# Side-chain swaps in a minibinder against a DPANN peptidase A2 domain

The binder covers a surface made of exposed β-strands, a short helix and neighboring loops, where hydrophobic side chains lie among charged ones. The target is a peptidase A2 domain-containing protein from the DPANN group, and the binder is an 87-residue miniprotein that meets it mainly through its own strands.

Target sequence: MTISFRYKGVRRPDGTIVKTPSIPLILIGKETFETIGLLDSGADISAIPKSIAEILGLNLEGEITFAYGIGGKVKSVESTVKILIQKGHEKYSFSIPVKVILDDYDFPILLGRAGFFDKFVITFDQENERISLKRRAEK

Starting binder sequence: GKKIIFVPARIRKDKRGRISPKVSIHVLPVSPSDENAPPASILIAYDDDDDDKTIYIFIRVKVDDDDFPLVVLLILLFILLYVLERR

Predicted complex (target, then binder):
């Protein structure tokens, strides 16, 4: 019912390591892709780099739109990706909407609210550097 | 012309000390959206799980065809150093 992960260390360009509330996950398309994703309650929709989307074979033929963030706007295209989150005997698999970021390749995968936060009660325990995902009752 | 080399790697050490590297090499065409992309980027992340310790390495390089074999070799040697450090 509850799956828990430690924060992950992500190396910044200056060489320092920052502990982030990231979870391990598998992206599923024409291939599987093992990675981590940063839980970002400030993001409406999840974001992935173009290079990963191409490996998965995601449809990138949609209308180019702009995604806006602190660093300015970047070109994106909307798609959908199936993900798998697992630890021990717990497995959760479902599809989420994503923006594929065409212009910026230097970021962790971002897991936003749409399609993801709806499925869990998420606890960020900063002091213990741990994330808990409690699955909501299936409907 | 130029190509994108993308090398995702994952180096996992289980609780028994067994090291399981997974490395793949993807050659992607350069598109108009790649024109302003940086020539190289690297993302390194560390997952100190309850049972496993994992390093994720994602390397992306925009490279001329003439340099392609050397750049691939250098990327693989860089990743190998992380595998050896895990031992």
């Amino acid at each position: 019912m509850t799956i828990s992960f430690r924060y992950k260390g992500v190396r910044r360009p200056d060489g320092t390591i920052v502990k982030t509330p990231s979870i391990p996950l598998i992206l599923i398309g024409k291939e599987t892709f093992e990675t981590i994703g940063l839980l970002d309650s400030g993001a409406d929709i999840s974001a992935i780099p173009k290079s990963i989307a191409e490996i998965l074979g995601l449809n990138l033929e949609g209308e180019i739109t702009f995604a806006y963030g602190i660093g300015g706007k970047v070109k994106s295209v909307e798609s959908t990706v199936k993900i798998l989150i697992q630890k021990g005997h717990e497995k959760y698999s479902f599809s989420i909407p994503v923006k594929v970021i065409l212009d910026d390749y230097d970021f962790p995968i971002l897991l936003g609210r749409a399609g993801f936060f709806d499925k869990f009660v998420i606890t960020f325990d900063q002091e213990n550097e741990r994330i808990s995902l409690k699955r909501r009752a299936e409907k | 012309g130029k190509k994108i080399i993308f090398v995702p790697a994952r180096i996992r050490k289980d609780k028994r000390g067994r090291i399981s590297p997974k490395v793949s090499i993807h050659v992607l065409p350069v598109s108009p959206s790649d024109e302003n992309a940086p020539p190289a980027s690297i993302l390194i992340a560390y997952d100190d799980d309850d049972d496993d310790k994992t390093i994720y390495i994602f390397i992306r390089v925009k490279v001329d065809d003439d340099d392609f074999p050397l750049v691939v070799l250098l990327i693989l040697l860089f990743i190998l150093l992380y595998v050896l450090e895990r031992r």

All structures here are computed models, so every effect on binding is a prediction rather than a measurement. Each candidate is made from, and compared with, the best design so far, called the template. Target residues are labeled as such, and all others belong to the binder.

## I44Y, A45N and D47V

In strand 3, Ile44 pairs backbones with target Arg11, Ala45 grazes target Gly9, Val10 and Ile36, and Asp47 forms a salt bridge with target Lys8. This candidate's affinity is estimated to be far lower than the template's.

Tyr44 loses the backbone bond, and Val47 packs against target Lys8 without pairing its charge. Both losses plausibly contribute.

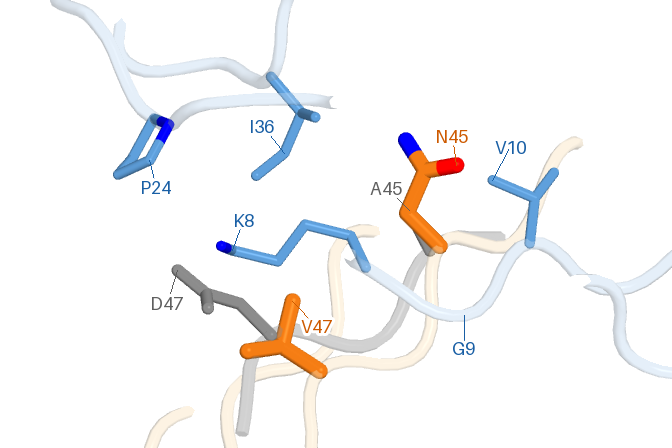
D47V and A45N near target Lys8, Val10 and Ile36, with old side chains gray, new ones orange and target residues blue. The close-ups each come from a single predicted structure, whose polar contacts are dashed; the discussion ignores those that don't recur across predictions.

## D34E, F58L and R60Y

Loop residue Asp34 pairs with target Lys50. In strand 4, Phe58 rests on target Phe33 and Thr35, and Arg60 on target Tyr105. The model indicates essentially unaltered binding, and the template stays.

The salt bridge disappears and Leu58 only brushes target Phe33, but Tyr60 hydrogen-bonds to target Ser51 and Glu34 reaches target Tyr105. Gains and losses may cancel.

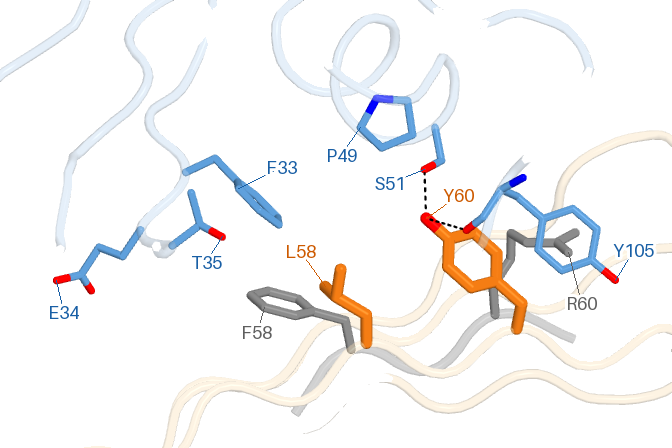
R60Y and F58L near target Phe33, Thr35, Ser51 and Tyr105.

## R10Y, S41V, D47E and R60L

Arg10, in strand 1, and Asp47 form salt bridges with target Glu34 and Lys8, respectively, while Ser41 and Arg60 touch target Asp106 and Tyr105. The candidate is predicted to underperform the template by a wide margin.

It cannot be placed reliably on the target, so no contacts explain the result.

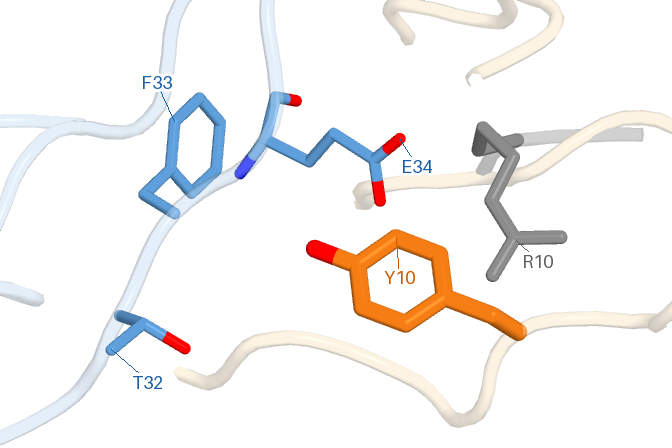
R10Y laid onto the template's pose, near target Phe33 and Glu34.

## R12Q, D47M and D49M

Arg12, Asp47 and loop residue Asp49 make salt bridges with target Glu34, Lys8 and Lys87, respectively. With these swaps in place, modeled binding is weaker than the template's.

Gln12 has no stable partner, Met47 lies against target Lys8 and Pro24, and Met49 skims target Phe5. This packing apparently cannot replace the charge pairs.

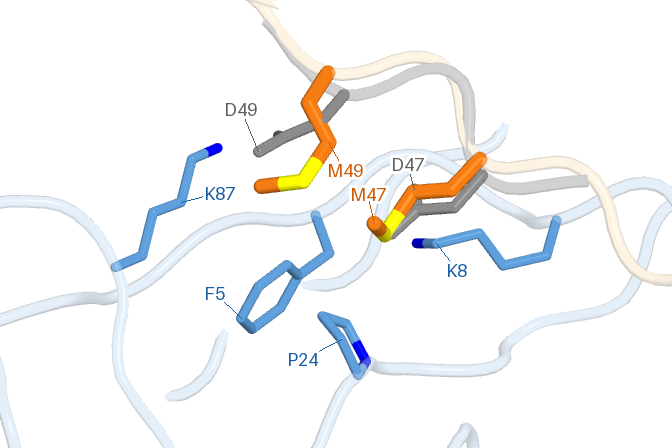
D47M and D49M near target Phe5, Lys8, Pro24 and Lys87.

## H26F, A45V and R60K

His26, in strand 2, rests on target Ile55, Ala45 scarcely reaches target Val10 and Ile36, and Arg60 contacts target Tyr105. Relative to the template, the swaps are predicted to strengthen the association, and all are carried forward.

Val45 now packs against target Val10 and Ile36, Phe26 spans target Glu31 and Ile55, and Lys60 makes only glancing contacts. Fuller hydrophobic packing is a likely cause, and β-branched valine suits a strand, although no swap is tested alone.

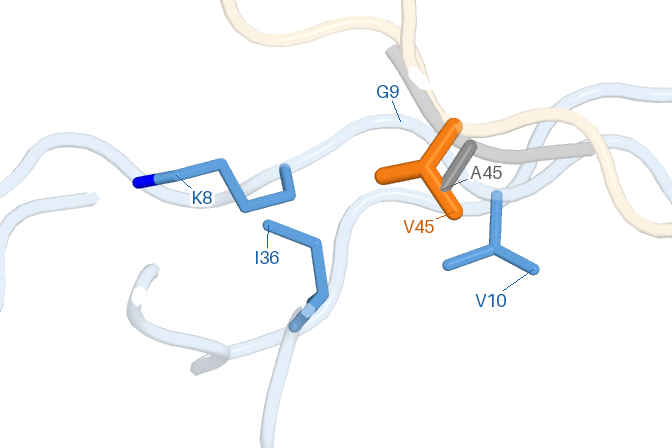
A45V near target Lys8, Val10 and Ile36.

## F6Y, P8A, S33E and S41T

In strand 1, Phe6 and Pro8 share target Phe33, and Phe6 also covers target Ser51, Ile52 and Ile55. Ser33 hydrogen-bonds to target Lys50 and Leu102, and Ser41 to target Asp106. Against the template, computed binding is judged better, and this candidate becomes the template.

Tyr6 and Ala8 keep most of the packing, Glu33 leans on target Leu102, and Thr41 disengages. The contacts do not explain the gain, though removing proline may regularize strand 1.

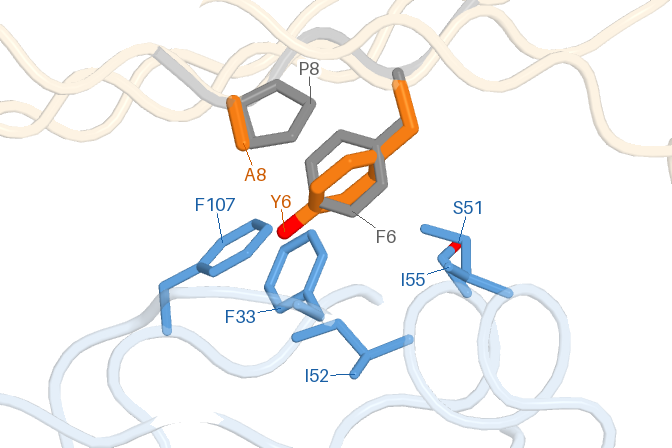
F6Y and P8A near target Phe33, Ser51, Ile52 and Ile55.

## A37G, L43S and Y82H

Loop residue Ala37 grazes target Asp104, Leu43 in strand 3 sits on target Phe107 and Pro108, and helical Tyr82 has no lasting target contact. Affinity is estimated to be close to that of the template, which is retained.

Gly37 and His82 change little at the interface. Ser43 gives up the hydrophobic contact, which may be dispensable or offset by a new hydrogen bond from Thr41 to target Asp106.

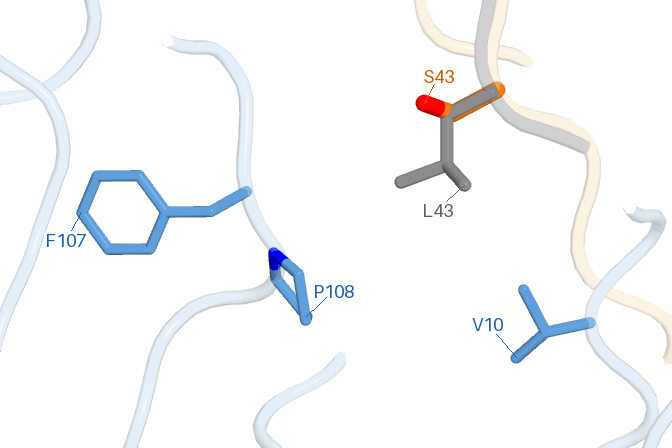
L43S near target Val10, Phe107 and Pro108.

## E33K, I44P, D49E and K60F

Glu33 touches target Leu102, Ile44 pairs with target Arg11, Asp49 bridges to target Lys87, and Lys60 skims target Ser51 and Tyr105. The model indicates severely impaired binding.

Glu49 adds a salt bridge to target Arg130, Phe60 meets target Asp106, and Pro44 retains a backbone bond, but Lys33 loosens and Tyr46 loses its hydrogen bond to target Arg11. These changes hardly explain so large a drop. Proline, which lacks an amide hydrogen, may strain the strand.

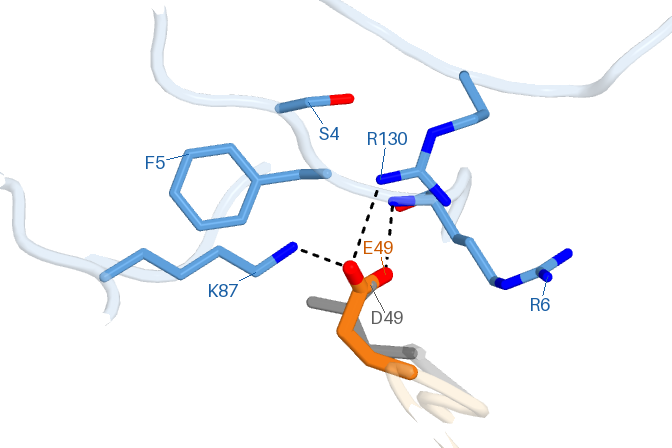
D49E near target Arg6, Lys87 and Arg130.

## S31Y, P38W and T41W

Loop residues Ser31 and Pro38 contact target Lys50 and Tyr105, respectively, while Thr41 has no regular partner. The candidate is expected to match the template and is not adopted.

Tyr31 hydrogen-bonds to target Glu54 instead, Trp38 loses contact, and Trp41 engages target Asp106 and Phe107. Contact seems to be redistributed without net benefit.

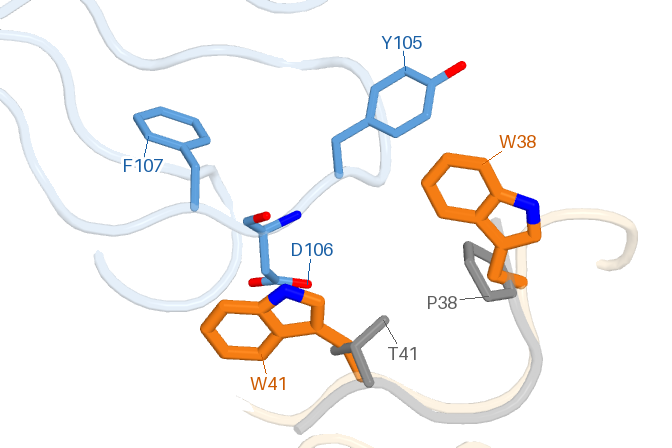
T41W and P38W near target Tyr105, Asp106 and Phe107.

## E33H, V45Y and D49E

Glu33 lies on target Leu102, Val45 nestles against target Lys8, Val10 and Ile36, and Asp49 pairs with target Lys87. With these swaps in place, predicted binding is about the same, and the template is unchanged.

His33 adds contact with target Lys50, and Tyr45 still covers target Val10 and Ile36. Glu49 bridges to target Lys87 and Arg130 as Asp50 releases both, suggesting that one carboxylate stands in for the other.

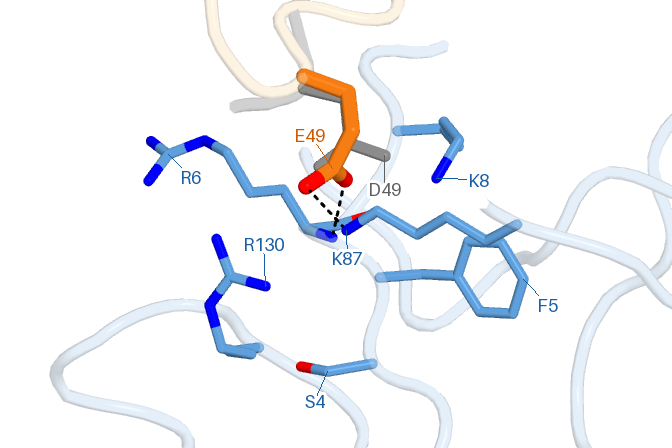
D49E near target Phe5, Arg6, Lys87 and Arg130.

## A37V, P38S, D50L and F58P

Ala37 and Pro38 adjoin target Asp104 and Tyr105. Loop residue Asp50 forms salt bridges with target Arg6, Lys87 and Arg130, and Phe58 covers target Phe33 and Thr35. Relative to the template, the swaps greatly weaken the modeled association.

Val37 and Ser38 engage target Asp104, but Leu50 loses the basic cluster and Pro58 meets target Phe107 instead. Both the missing charge and a proline within strand 4 could be responsible.

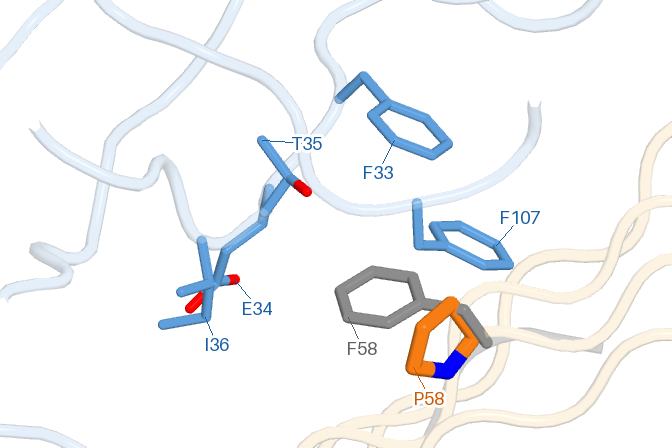
F58P near target Phe33, Thr35 and Phe107.

## E33M, V45W and D50Y

Glu33 contacts target Leu102, Val45 fits against target Val10 and Ile36, and Asp50 faces the target's basic cluster. Against the template, computed binding is judged far worse.

No dependable bound arrangement emerges, so any explanation is tentative. Tyr50 removes a complementary charge, and tryptophan may be too large at position 45, even though tyrosine fits.

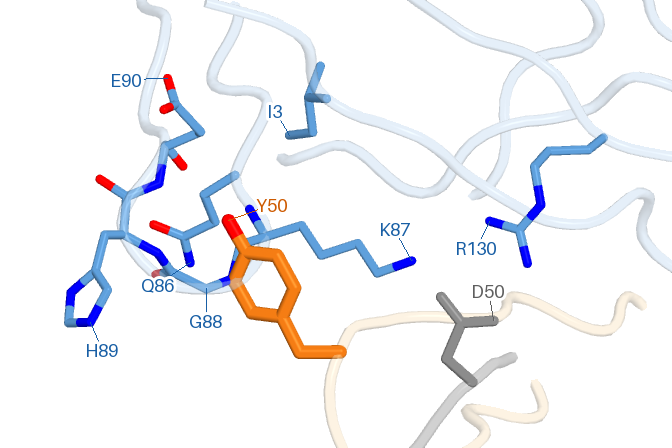
D50Y laid onto the template's pose, near target Lys87 and Arg130.

## L28P, S31A, L43I and F58Q

Leu28, in strand 2, rests on target Ser51 and Ile55, and Ser31 hydrogen-bonds to target Lys50. Leu43 covers target Phe107 and Pro108, and Phe58 covers target Phe33 and Thr35. The candidate is predicted to fall far short of the template.

Pro28 and Ala31 hardly reach the target helix, whereas Ile43 keeps its packing and Gln58 hydrogen-bonds to target Thr35. Likely costs include a proline-distorted strand and a polar amide against target Phe33.

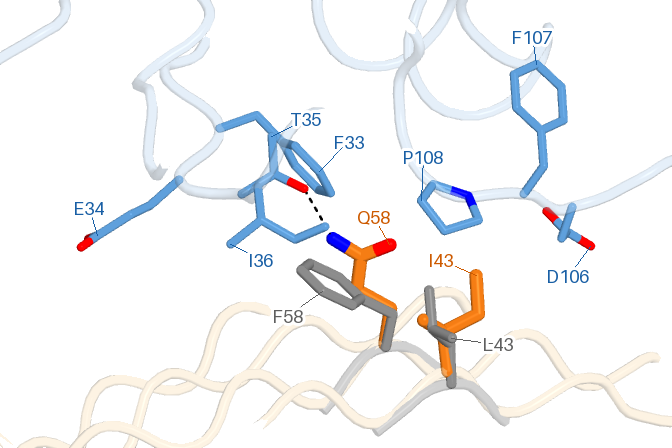
F58Q and L43I near target Phe33, Thr35, Phe107 and Pro108.

## A8L, Y46F, D47Y and D49N

Ala8 touches target Phe33, Tyr46 hydrogen-bonds to target Gly9 and Arg11, and Asp47 and Asp49 pair with target Lys8 and Lys87. Estimated affinity is much lower than the template's.

Leu8 shifts to target Glu34. Phe46 keeps the backbone pairing but loses the hydrogen bond to target Arg11, and neutral Tyr47 and Asn49 forfeit their salt bridges. The polar losses probably add up.

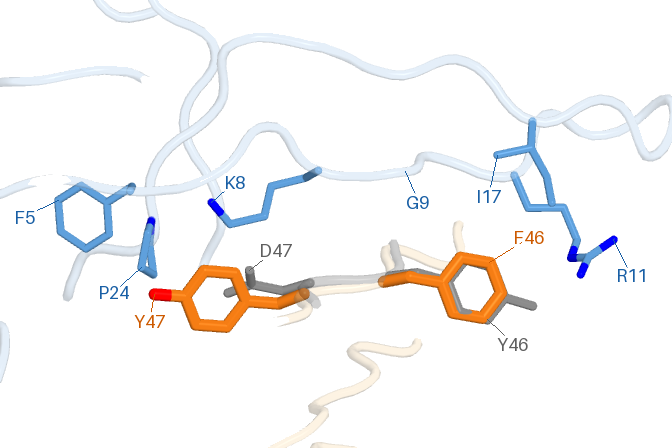
Y46F and D47Y near target Lys8, Gly9, Arg11 and Pro24.

## P21L, L43G and D52A

Pro21, in strand 2, and loop residue Asp52 lack persistent target contacts, while Leu43 lies on target Phe107 and Pro108. The model indicates little change in binding, so the template stands.

None of the new residues holds a target contact, again suggesting that the Leu43 side chain is dispensable.

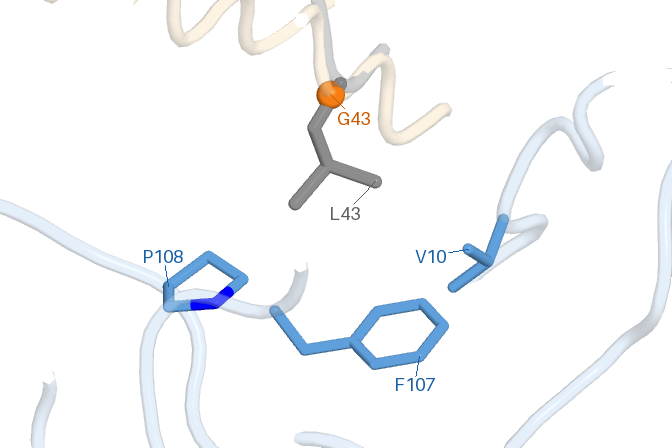
L43G near target Val10, Phe107 and Pro108.

## T41M, L43W, I44Y and D49E

Thr41 is unengaged, Leu43 contacts target Phe107 and Pro108, Ile44 pairs with target Arg11, and Asp49 bridges to target Lys87. With these swaps in place, binding is expected to be weaker than the template's.

The binder shifts: Tyr44 moves onto target Asp106, Phe107 and Pro108, Met41 and Trp43 find no partners, and Glu49 makes no salt bridge. Backbone pairing with target Gly9 and Arg11 is lost, perhaps because adjacent bulky rings displace strand 3.

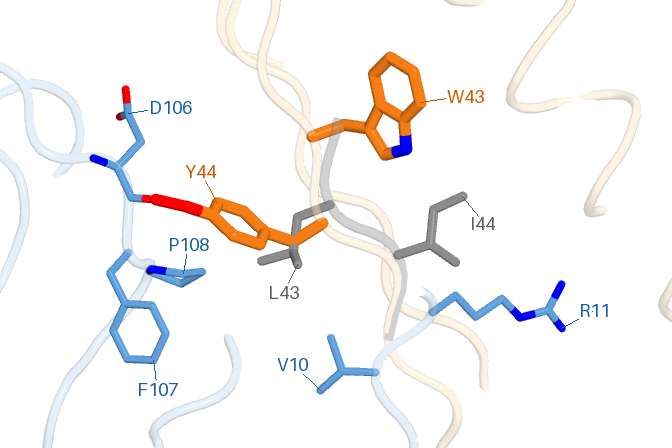
I44Y and L43W near target Arg11, Asp106, Phe107 and Pro108.

## The final design and what the target favors

The best predicted design combines H26F, A45V and R60K with F6Y, P8A, S33E and S41T, and its interface is modeled with confidence.

Final binder sequence: GKKIIYVAARIRKDKRGRISPKVSIFVLPVSPEDENAPPATILIVYDDDDDDKTIYIFIKVKVDDDDFPLVVLLILLFILLYVLERR

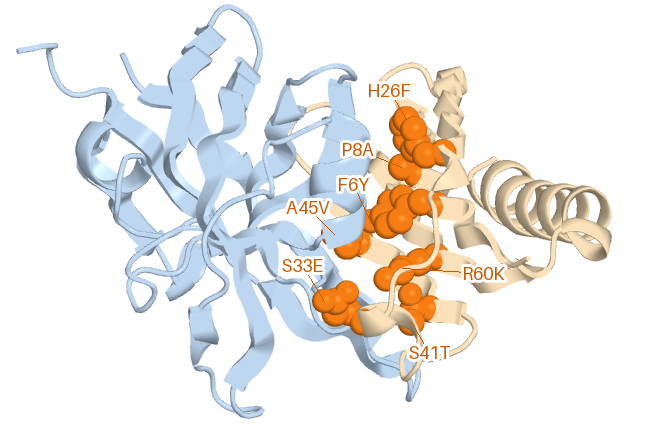
The final complex, with the target pale blue, the binder pale orange and side chains that differ from the start as orange spheres.

Because the swaps come in groups, preferences at single positions are inferred. The predictions favor a strand 3 that pairs through Ile44 and Tyr46 with target Arg11 and Gly9, with valine at position 45 (tyrosine is tolerated) against target Val10 and Ile36. They also favor Asp47 beside target Lys8, and carboxylates at positions 49 and 50 facing target Arg6, Lys87 and Arg130. Around target Phe33 and Ile55, they prefer aromatic or aliphatic side chains, supplied by Tyr6, Ala8, Phe26, Leu28 and Phe58.

Positions 33, 41 and 60 accept varied chemistry, and position 43 tolerates small residues. The predictions disfavor replacing Asp47, neutralizing position 49 or 50, putting tyrosine at position 44, and introducing proline into the interface strands.